# Fitting an antibody to a charged patch on an ASCH domain

Charged surfaces pose an awkward problem for a binder: their side chains are comfortable in water, and burying them is costly unless they find new partners. This site, on an ASCH domain-containing protein from Candidatus Yanofskybacteria, mixes lysines and arginines with acids and a few hydrophobic groups.

Target sequence: MANKTLILRFCSRDRKNFLEVKRGEKWVETRAAIERYAQIKKGDKLIFVCGRERLSKVVKRVAIHKSIQALFKKYKIKDVMPWVKTLTEVRNAYHSYSGYDAKIKKLGLIAWELK

Starting antibody Fv: VH: QVQLQQSDAELVKPGASVKISCKASGYISTRRSTHWAKQKPEQGLEWIGYIKPYDDDTKYNEKFKGKATLTADKSSSTAYMQLNSLTSEDSAVYFCKRYYDDHWGQGTTLTVSS VL: DIQMTQSPASLSVSVGETVTITCRASENIYGYLAWYQQKQGKSPQLLVYAASKLADGVPSRFSGSGSGTQYSLKINSLQSEDFGSYYCQHMYSYPFTFGGGTRLEIK

Computed backbone of the complex, before any changes:
């Protein structure tokens, strides 16, 4: 069965997230678990794009977490957001995206562990 | 916070080799790199390189290629730096530090003396 | 390699004064800069990461700023415990080079 590929685009302001994925220090990518993202399974490919740079990561593990709190029972903050140190900063980062609080409450957070 | 404990100070002869350890206590992701730095009193801090236990990924400052060899043991949460062909220029305090962590190891003083 | 030019090399100042230490990178480092404090005989301790974010437990009299190639560490109303050495380090590309350091001494 053919694996899926999902393209994740990062704006210039998110370049640090892209670089930390490239370094492997950010090895967990998360999204509110909307249908487009919930289809991604182990073995699928994520292509991270930032300006002219691209990198590819294979998904090692997928899980949906009911809340931000549940996510960080499994992972350290630095695994997801290496330059963020507190749960308050994590919540502020997610709050900065339009509609994310409601989406997370309704759908949860999908977490992709990257190879 | 992860605590980093380095091995004891070393006094050695020129031409010898030493292996400095950096053991982490507490939970450690194998994905987090361990970085090493050298400090001479007159010359400040120099970045030596890193090792990542997950896949043994390493990167060296060109100045230290051939001088330093970085290794890691995942089962003991310990990183190692071997320094070869020691000269008086290698006398320094050597530190380990985890990527983006607040805390450095306590340092290991190496004295190379004839 | 990206070179970090840190200034001044040393300062002699009094408690209560305001101090600014600067680091210039030879290339854009996009805010990937850390500041460390080191007391004599001790290991460095993180003060600022990502150019402007204070590490846990660091007093608010410390602040970091800058972008591109120019970065600063400011210490307002200097306290006796602030004397020691200060280093910047970029973390944009390998090697992760340090500035030459600034020794801050009591006048």
């Amino acid at each position: 069965m053919a694996n899926k590929t999902l393209i994740l685009r990062f704006c210039s302001r998110d370049r640090k997230n892209f670089l930390e994925v490239k370094r492997g220090e950010k090895w967990v990518e998360t999204r509110a678990a909307i249908e487009r993202y919930a289809q991604i399974k182990k073995g699928d490919k994520l292509i991270f794009v930032c300006g002219r740079e691209r990198l590819s990561k294979v998904v090692k593990r997928v899980a949906i977490h009911k809340s931000i709190q549940a996510l960080f029972k499994k992972y350290k903050i630095k695994d997801v957001m290496p330059w963020v140190k507190t749960l308050t900063e994590v919540r502020n980062a997610y709050h900065s995206y339009s509609g994310y609080d409601a989406k997370i409450k309704k759908l949860g957070l999908i977490a992709w562990e990257l190879k | 916070q992860v605590q980093l404990q380095q091995s004891d100070a070393e006094l050695v002869k020129p031409g010898a080799s030493v292996k400095i350890s950096c053991k982490a206590s507490g939970y450690i992701s194998t994905r987090r790199s361990t970085h090493w730095a050298k400090q001479k009193p007159e010359q400040g801090l120099e970045w030596i390189g890193y090792i990542k236990p997950y896949d043994d990924d390493t990167k060296y400052n060109e100045k230290f290629k051939g001088k330093a060899t970085l290794t890691a043991d995942k089962s003991s949460s310990t990183a190692y730096m071997q320094l070869n062909s020691l000269t008086s220029e290698d006398s320094a305090v050597y530190f380990c530090k985890r990527y983006y962590d607040d805390h450095w190891g306590q340092g290991t003083t190496l004295t190379v003396s004839s | 390699d990206i070179q970090m030019t840190q200034s001044p090399a040393s300062l002699s100042v009094s408690v209560g004064e305001t101090v600014t230490i600067t680091c210039r990178a030879s290339e854009n480092i996009y805010g990937y800069l850390a500041w460390y404090q080191q007391k004599q005989g001790k290991s460095p301790q993180l003060l600022v990461y990502a150019a402007s974010k204070l590490a846990d437990g660091v007093p608010s009299r410390f602040s970091g700023s800058g972008s591109g190639t120019q970065y600063s560490l400011k210490i307002n109303s200097l306290q006796s415990e602030d004397f020691g050495s200060y280093y910047c380090q970029h973390m944009y590309s390998y090697p992760f080079t340090f500035g030459g350091g600034t020794r801050l001494e009591i006048k």

Every structure and outcome here comes from computation, and none has been measured. Numbering runs sequentially along each chain. Antibody residues carry VH or VL, and residues without a prefix belong to the target. Each variant is built on, and compared with, the incumbent, the best design so far.

## 1. What happens with VH Y100→A / VL Y32→F?

Result: The pair is predicted to stabilize the complex and becomes the incumbent. In CDR-H3, VH A100 still rests against P82 and W83 and keeps the backbone hydrogen bond to K78, though not to K85. In CDR-L1, VL F32 gives up a hydrogen bond to the K16 backbone but still covers K16 and L19.

VH Y99 and VL M91 now reach W83, while salt bridges to K78 and D79 disappear. Removing a bulky ring may let neighbors close around the tryptophan, but neither swap can be credited alone.

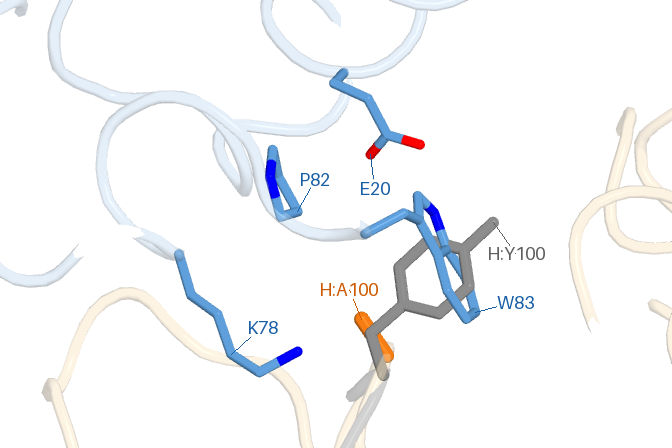
VH Y100→A beside E20, K78, P82 and W83, with the old side chain gray, the new one orange and target residues blue. Each close-up shows one of several predicted models, with close polar atoms joined by dashes; only those that persist from model to model count as bonds in the text.

## 2. How does VH S33→Q / K52→R fare?

Result: It underperforms badly in silico. VH S33, in CDR-H1, hydrogen-bonds to E25 through both backbone and side chain. Glutamine loses the side-chain bond and reaches the R23 backbone instead, which VH R52 in CDR-H2 engages just as lysine does. VH A100 also leaves P82. Serine's short reach may suit E25, though contacts gained elsewhere make the size of the drop hard to explain.

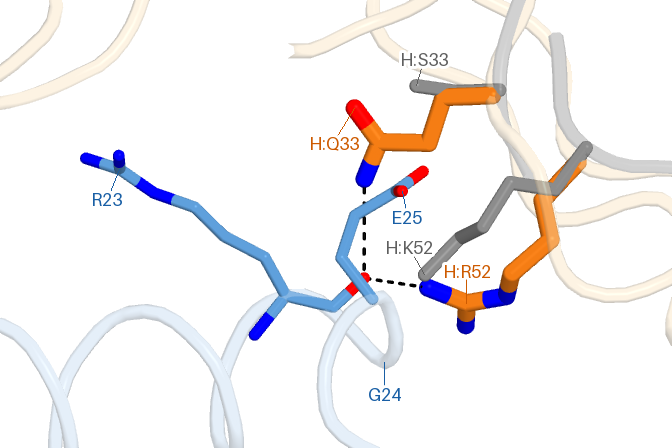
VH S33→Q / K52→R with R23, G24 and E25.

## 3. What about VH S33→Y / Y99→D?

Result: The variant is far inferior by the score, and its placement on the target is uncertain. In the incumbent, VH Y99 of CDR-H3 hydrogen-bonds to E20 and R23 and lies against E20, E25 and W83. Aspartate would put negative charge between two glutamates, while tyrosine at VH 33 may crowd E25.

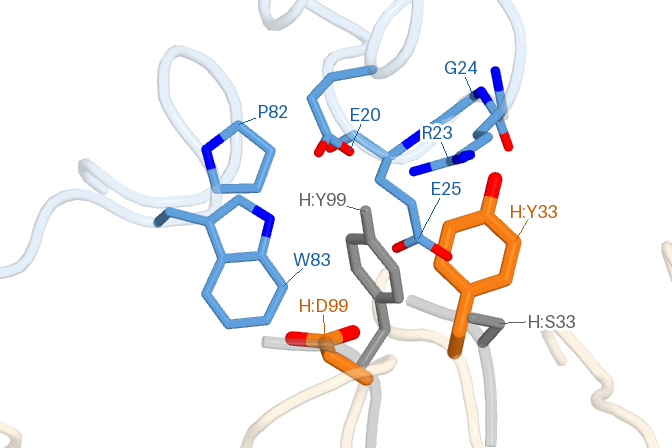
VH S33→Y / Y99→D laid onto the earlier design's pose, with E20, R23, E25 and W83.

## 4. Does VH K52→R / VL F32→W change the picture?

Result: The score is essentially unchanged, and the incumbent stays. VH R52 preserves the bond to the R23 backbone, and VL W32 adds E20 to its contacts with K16 and L19. Hydrogen bonds to D79 and E89 appear elsewhere, while VL Y30 leaves R15. Since the arginine is tolerated here, suspicion in variant 2 falls on the glutamine.

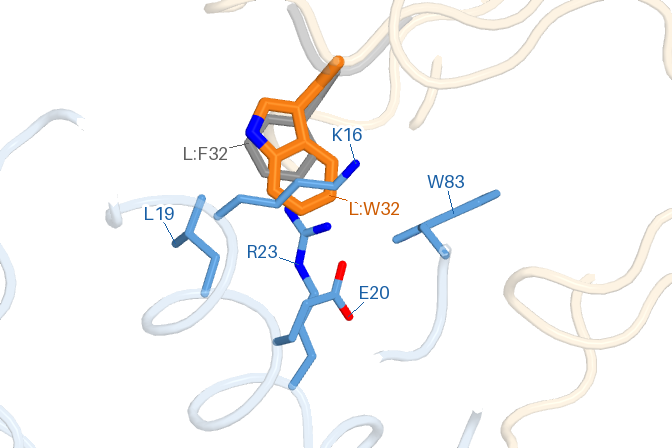
VL F32→W with K16, L19, E20 and R23.

## 5. Where does VH Y99→H / VL Y94→T land?

Result: The swaps are predicted to destabilize the complex severely, and no reliable binding mode emerges. VL Y94, in CDR-L3, only grazes R23, making VH 99 the likelier cause. Histidine is aromatic and polar, but probably too short to reproduce tyrosine's bonds to E20 and R23.

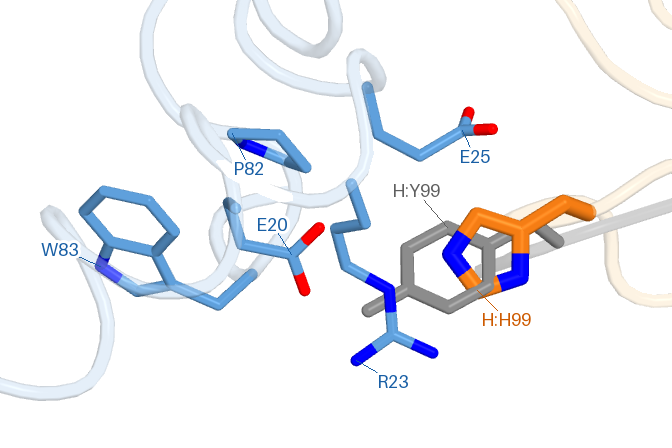
VH Y99→H with E20, R23, E25 and W83.

## 6. What comes of VH Y99→E / VL Y49→A?

Result: This variant is much inferior by the score, with no dependable pose. VH Y99 and the framework residue VL Y49 both lean on W83, so the swaps strip two rings from that tryptophan. Glutamate could in principle pair with R23, but would also face E20 and E25.

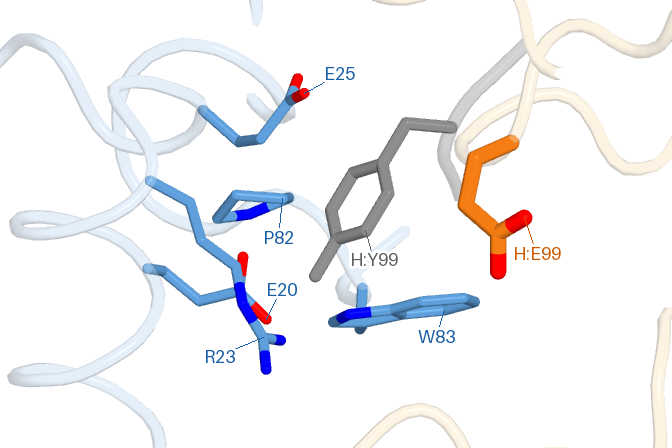
VH Y99→E laid onto the earlier design's pose, with E20, R23, E25 and W83.

## 7. How about VH A100→N / VL Y94→T?

Result: The pair underperforms in silico. VH N100 hydrogen-bonds to the P82 backbone and, through its own backbone, to K78 and K85, but no longer packs against P82 or W83. VH Y99 also loses W83, and VL T94 makes no lasting contact. Although salt bridges to K78 and D79 return and VL F32 reaches W83, nonpolar contact at VH 100 appears to be worth more.

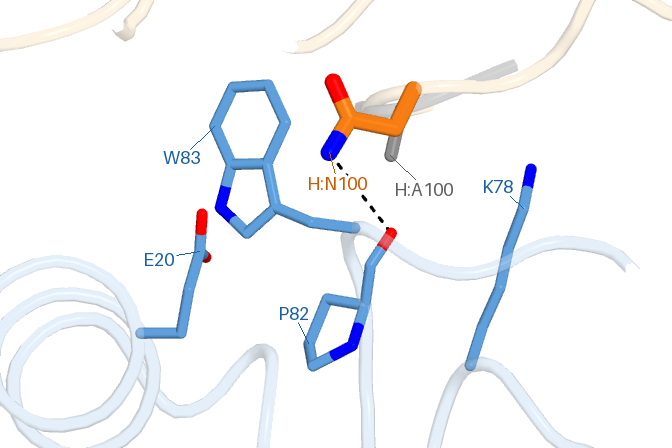
VH A100→N with E20, K78, P82 and W83.

## 8. What does VL Y30→K / F96→Q do?

Result: A large destabilization is predicted, and the model cannot settle on a pose. In the incumbent, VL Y30 in CDR-L1 lies against R15, and VL F96 in CDR-L3 against R23. Aromatic faces suit arginine's flat, charged end. Lysine would bring repulsion, and glutamine offers less surface, so either could be responsible.

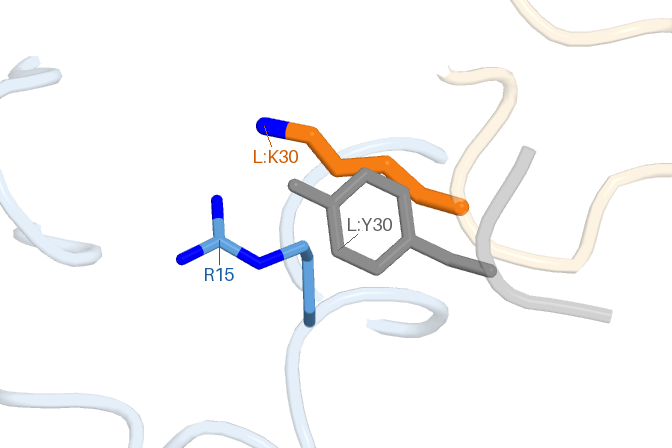
VL Y30→K beside R15.

## 9. And VL Y49→D / F96→L?

Result: The variant underperforms by a wide margin in silico, with no trustworthy placement. Leucine keeps VL 96 hydrophobic but removes the ring beside R23. Aspartate at VL 49 replaces a partner of W83 with a charge that is costly to bury. Both rings may matter, though their effects are not separated.

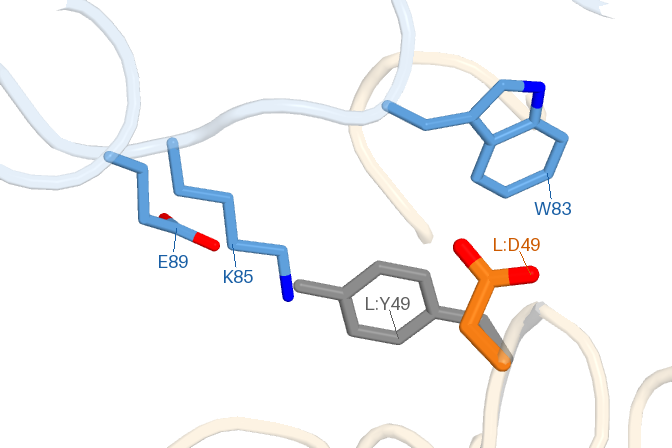
VL Y49→D laid onto the earlier design's pose, with W83, K85 and E89.

## 10. What follows from VH R32→I / D101→N?

Result: By the score it is far inferior, and its binding mode is unresolved. VH R32, in CDR-H1, forms a salt bridge with E25 and hydrogen-bonds to the backbones of E25 and K78. An isoleucine side chain can do none of this. VH D101 in CDR-H3 only brushes K78, so losing the arginine probably matters more.

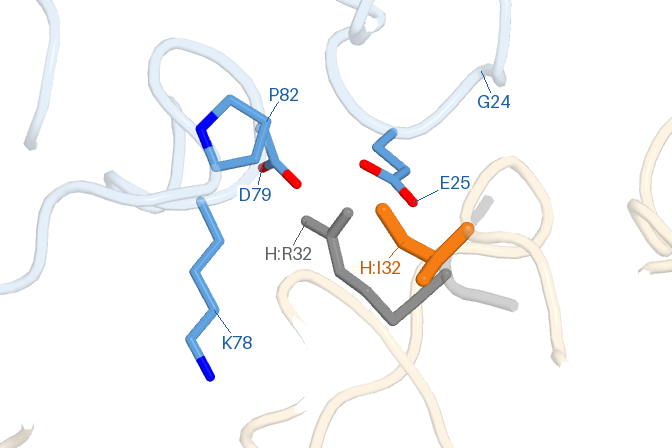
VH R32→I with E25, K78 and D79.

## 11. How does VH Y27→L / VL Y94→D compare?

Result: The complex is predicted to be much less stable, and the pose becomes uncertain. In the incumbent, VH Y27 of CDR-H1 rests on K76, and VL Y94 hardly reaches R23. Leucine may cover the lysine less well, but these modest contacts do not explain so large a loss.

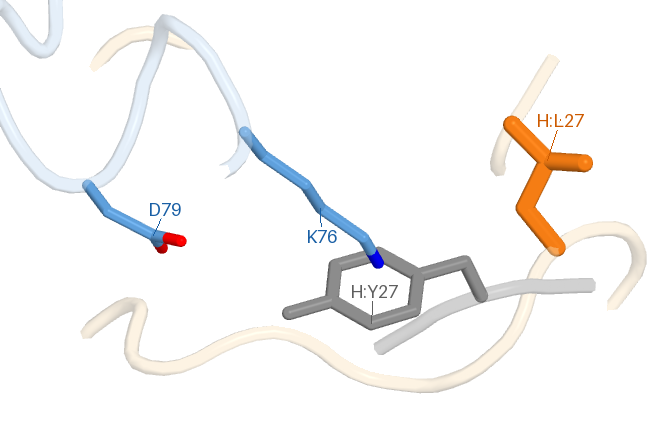
VH Y27→L with K76 and D79.

## 12. What is the effect of VH R32→E / Y99→D?

Result: This pair underperforms heavily in silico and yields no convincing pose. Both original residues touch E25, one through a salt bridge and the other through its ring. Two acids would replace that support with repulsion near E20, E25 and D79, however basic the wider site looks.

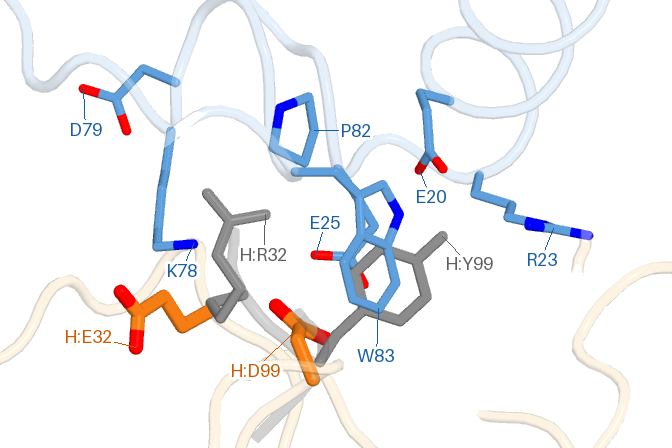
VH R32→E / Y99→D laid onto the earlier design's pose, with E20, E25, K78 and D79.

## 13. What happens with VL F32→E / A55→Y?

Result: The swaps are predicted to destabilize the complex greatly, leaving its geometry in doubt. Glutamate at VL 32 might pair with K16, but it sacrifices the ring against L19 and brings charge near E20. VL A55, in CDR-L2, has no persistent target contact, though a tyrosine there could disturb the antibody's own packing.

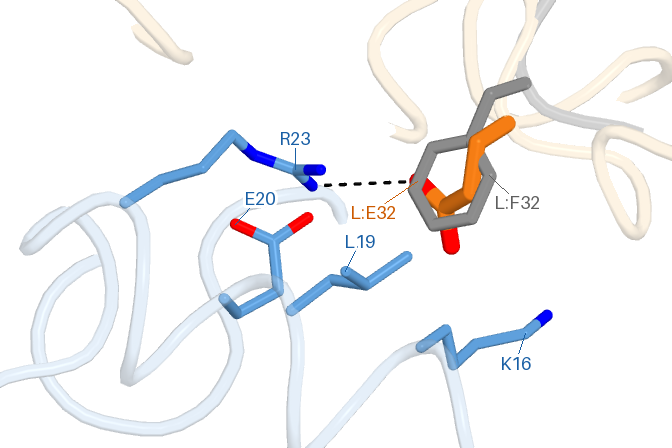
VL F32→E with K16, L19, E20 and R23.

## 14. How does VH K52→R / VL M91→Y fare?

Result: It is superior by the score, and both swaps pass into the new incumbent. VH R52 again bonds to the R23 backbone. VL Y91, in CDR-L3, keeps methionine's backbone bond to R23 and its contact with W83, while VH Y99 now also packs against R23. A rigid ring may fill the space beside W83 better than a flexible chain, but no variant isolates it.

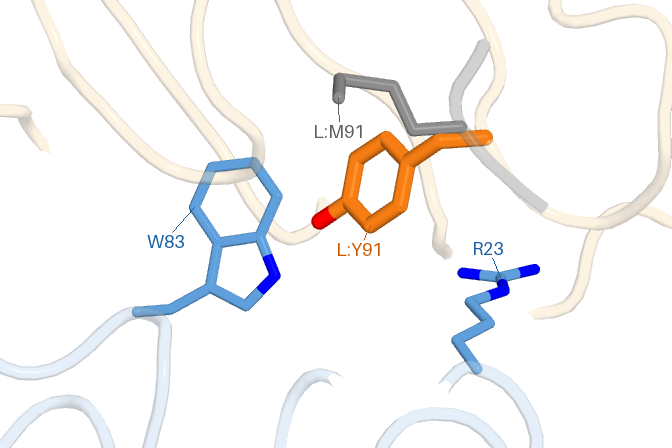
VL M91→Y with R23 and W83.

## 15. Does VH D102→E / VL S93→P make a difference?

Result: In silico it performs on a par with the incumbent, which stays. VH E102, in CDR-H3, keeps the salt bridge with K85 and adds some packing against it. VL P93 in CDR-L3, like the serine, only skims R23. A flexible lysine can presumably accommodate either acid.

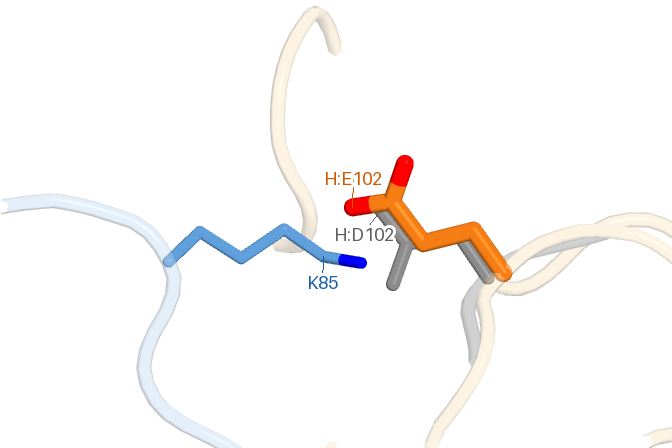
VH D102→E beside K85.

## 16. What about VL F32→W / Y92→W?

Result: The variant is markedly inferior by the score. VL W32 keeps K16 and gains E20 but loses R15 and L19. VL W92, in CDR-L3, retains L19 and its backbone bond to R23 and adds R15. Meanwhile VH Y99 loses R23, and VH S33 loses its backbone bond to E25. Tryptophan at VL 32 is tolerated in variant 4, so the second indole, or the two together, may push the interface out of register.

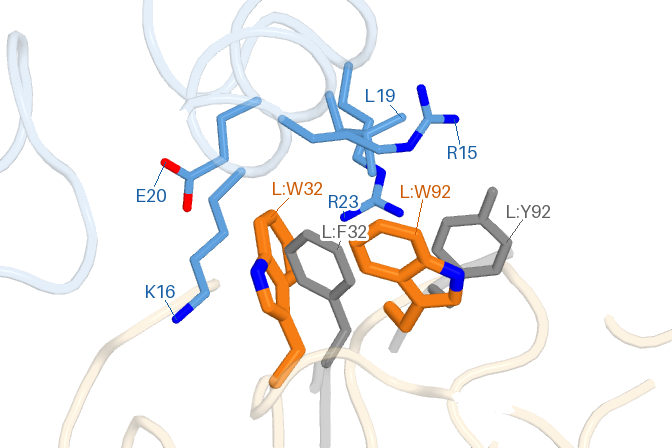
VL F32→W / Y92→W with R15, K16, L19, E20 and R23.

## 17. Where does VH A100→N / VL F32→Y land?

Result: It is predicted to destabilize the complex, so the incumbent stands. VH N100 again trades packing on P82 and W83 for a bond to the P82 backbone, and VH Y99 and VL Y49 both lose W83. VL Y32 bonds to E20 but leaves R15. Salt bridges gained at D79 and E89 apparently fail to compensate, echoing variant 7.

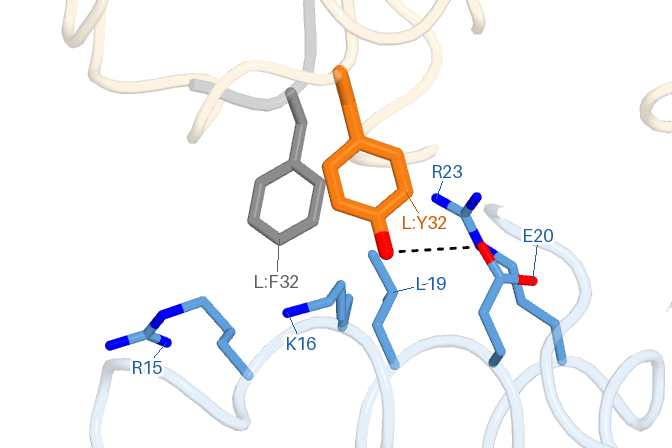
VL F32→Y with R15, K16, L19, E20 and R23.

## What this target asks of a binder

The best design is variant 14, carrying VH K52→R / Y100→A and VL Y32→F / M91→Y. It far outperforms the starting antibody in silico, and its interface is modelled with confidence.

Final sequence: VH: QVQLQQSDAELVKPGASVKISCKASGYISTRRSTHWAKQKPEQGLEWIGYIRPYDDDTKYNEKFKGKATLTADKSSSTAYMQLNSLTSEDSAVYFCKRYADDHWGQGTTLTVSS VL: DIQMTQSPASLSVSVGETVTITCRASENIYGFLAWYQQKQGKSPQLLVYAASKLADGVPSRFSGSGSGTQYSLKINSLQSEDFGSYYCQHYYSYPFTFGGGTRLEIK

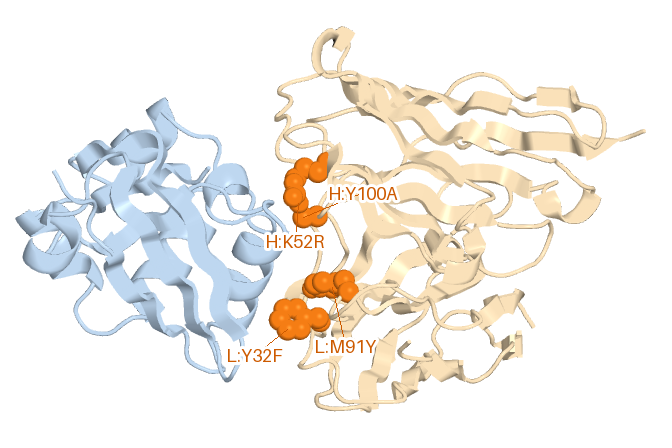
The whole final complex, with the target pale blue, the antibody pale orange and side chains that differ from the start as orange spheres.

The predictions favor a precise polar core around E20, R23 and E25: tyrosine at VH 99, arginine at VH 32, a small serine at VH 33, and arginine or lysine at VH 52. Around P82 and W83, they favor alanine at VH 100, flanked by tyrosines at VH 99, VL 49 and VL 91. Rings at VL 30, 32, 92 and 96 cover the helical face bearing R15, K16, L19 and R23, and either acid at VH 102 can meet K85.

The computed outcomes argue against acids near E20 and E25, larger side chains at VH 33, paired tryptophans at VL 32 and 92, and trading packing around W83 for extra polar bonds. Because the swaps all come in pairs, these preferences remain inferences, best supported where a pattern recurs, as at VH 99 and VH 100.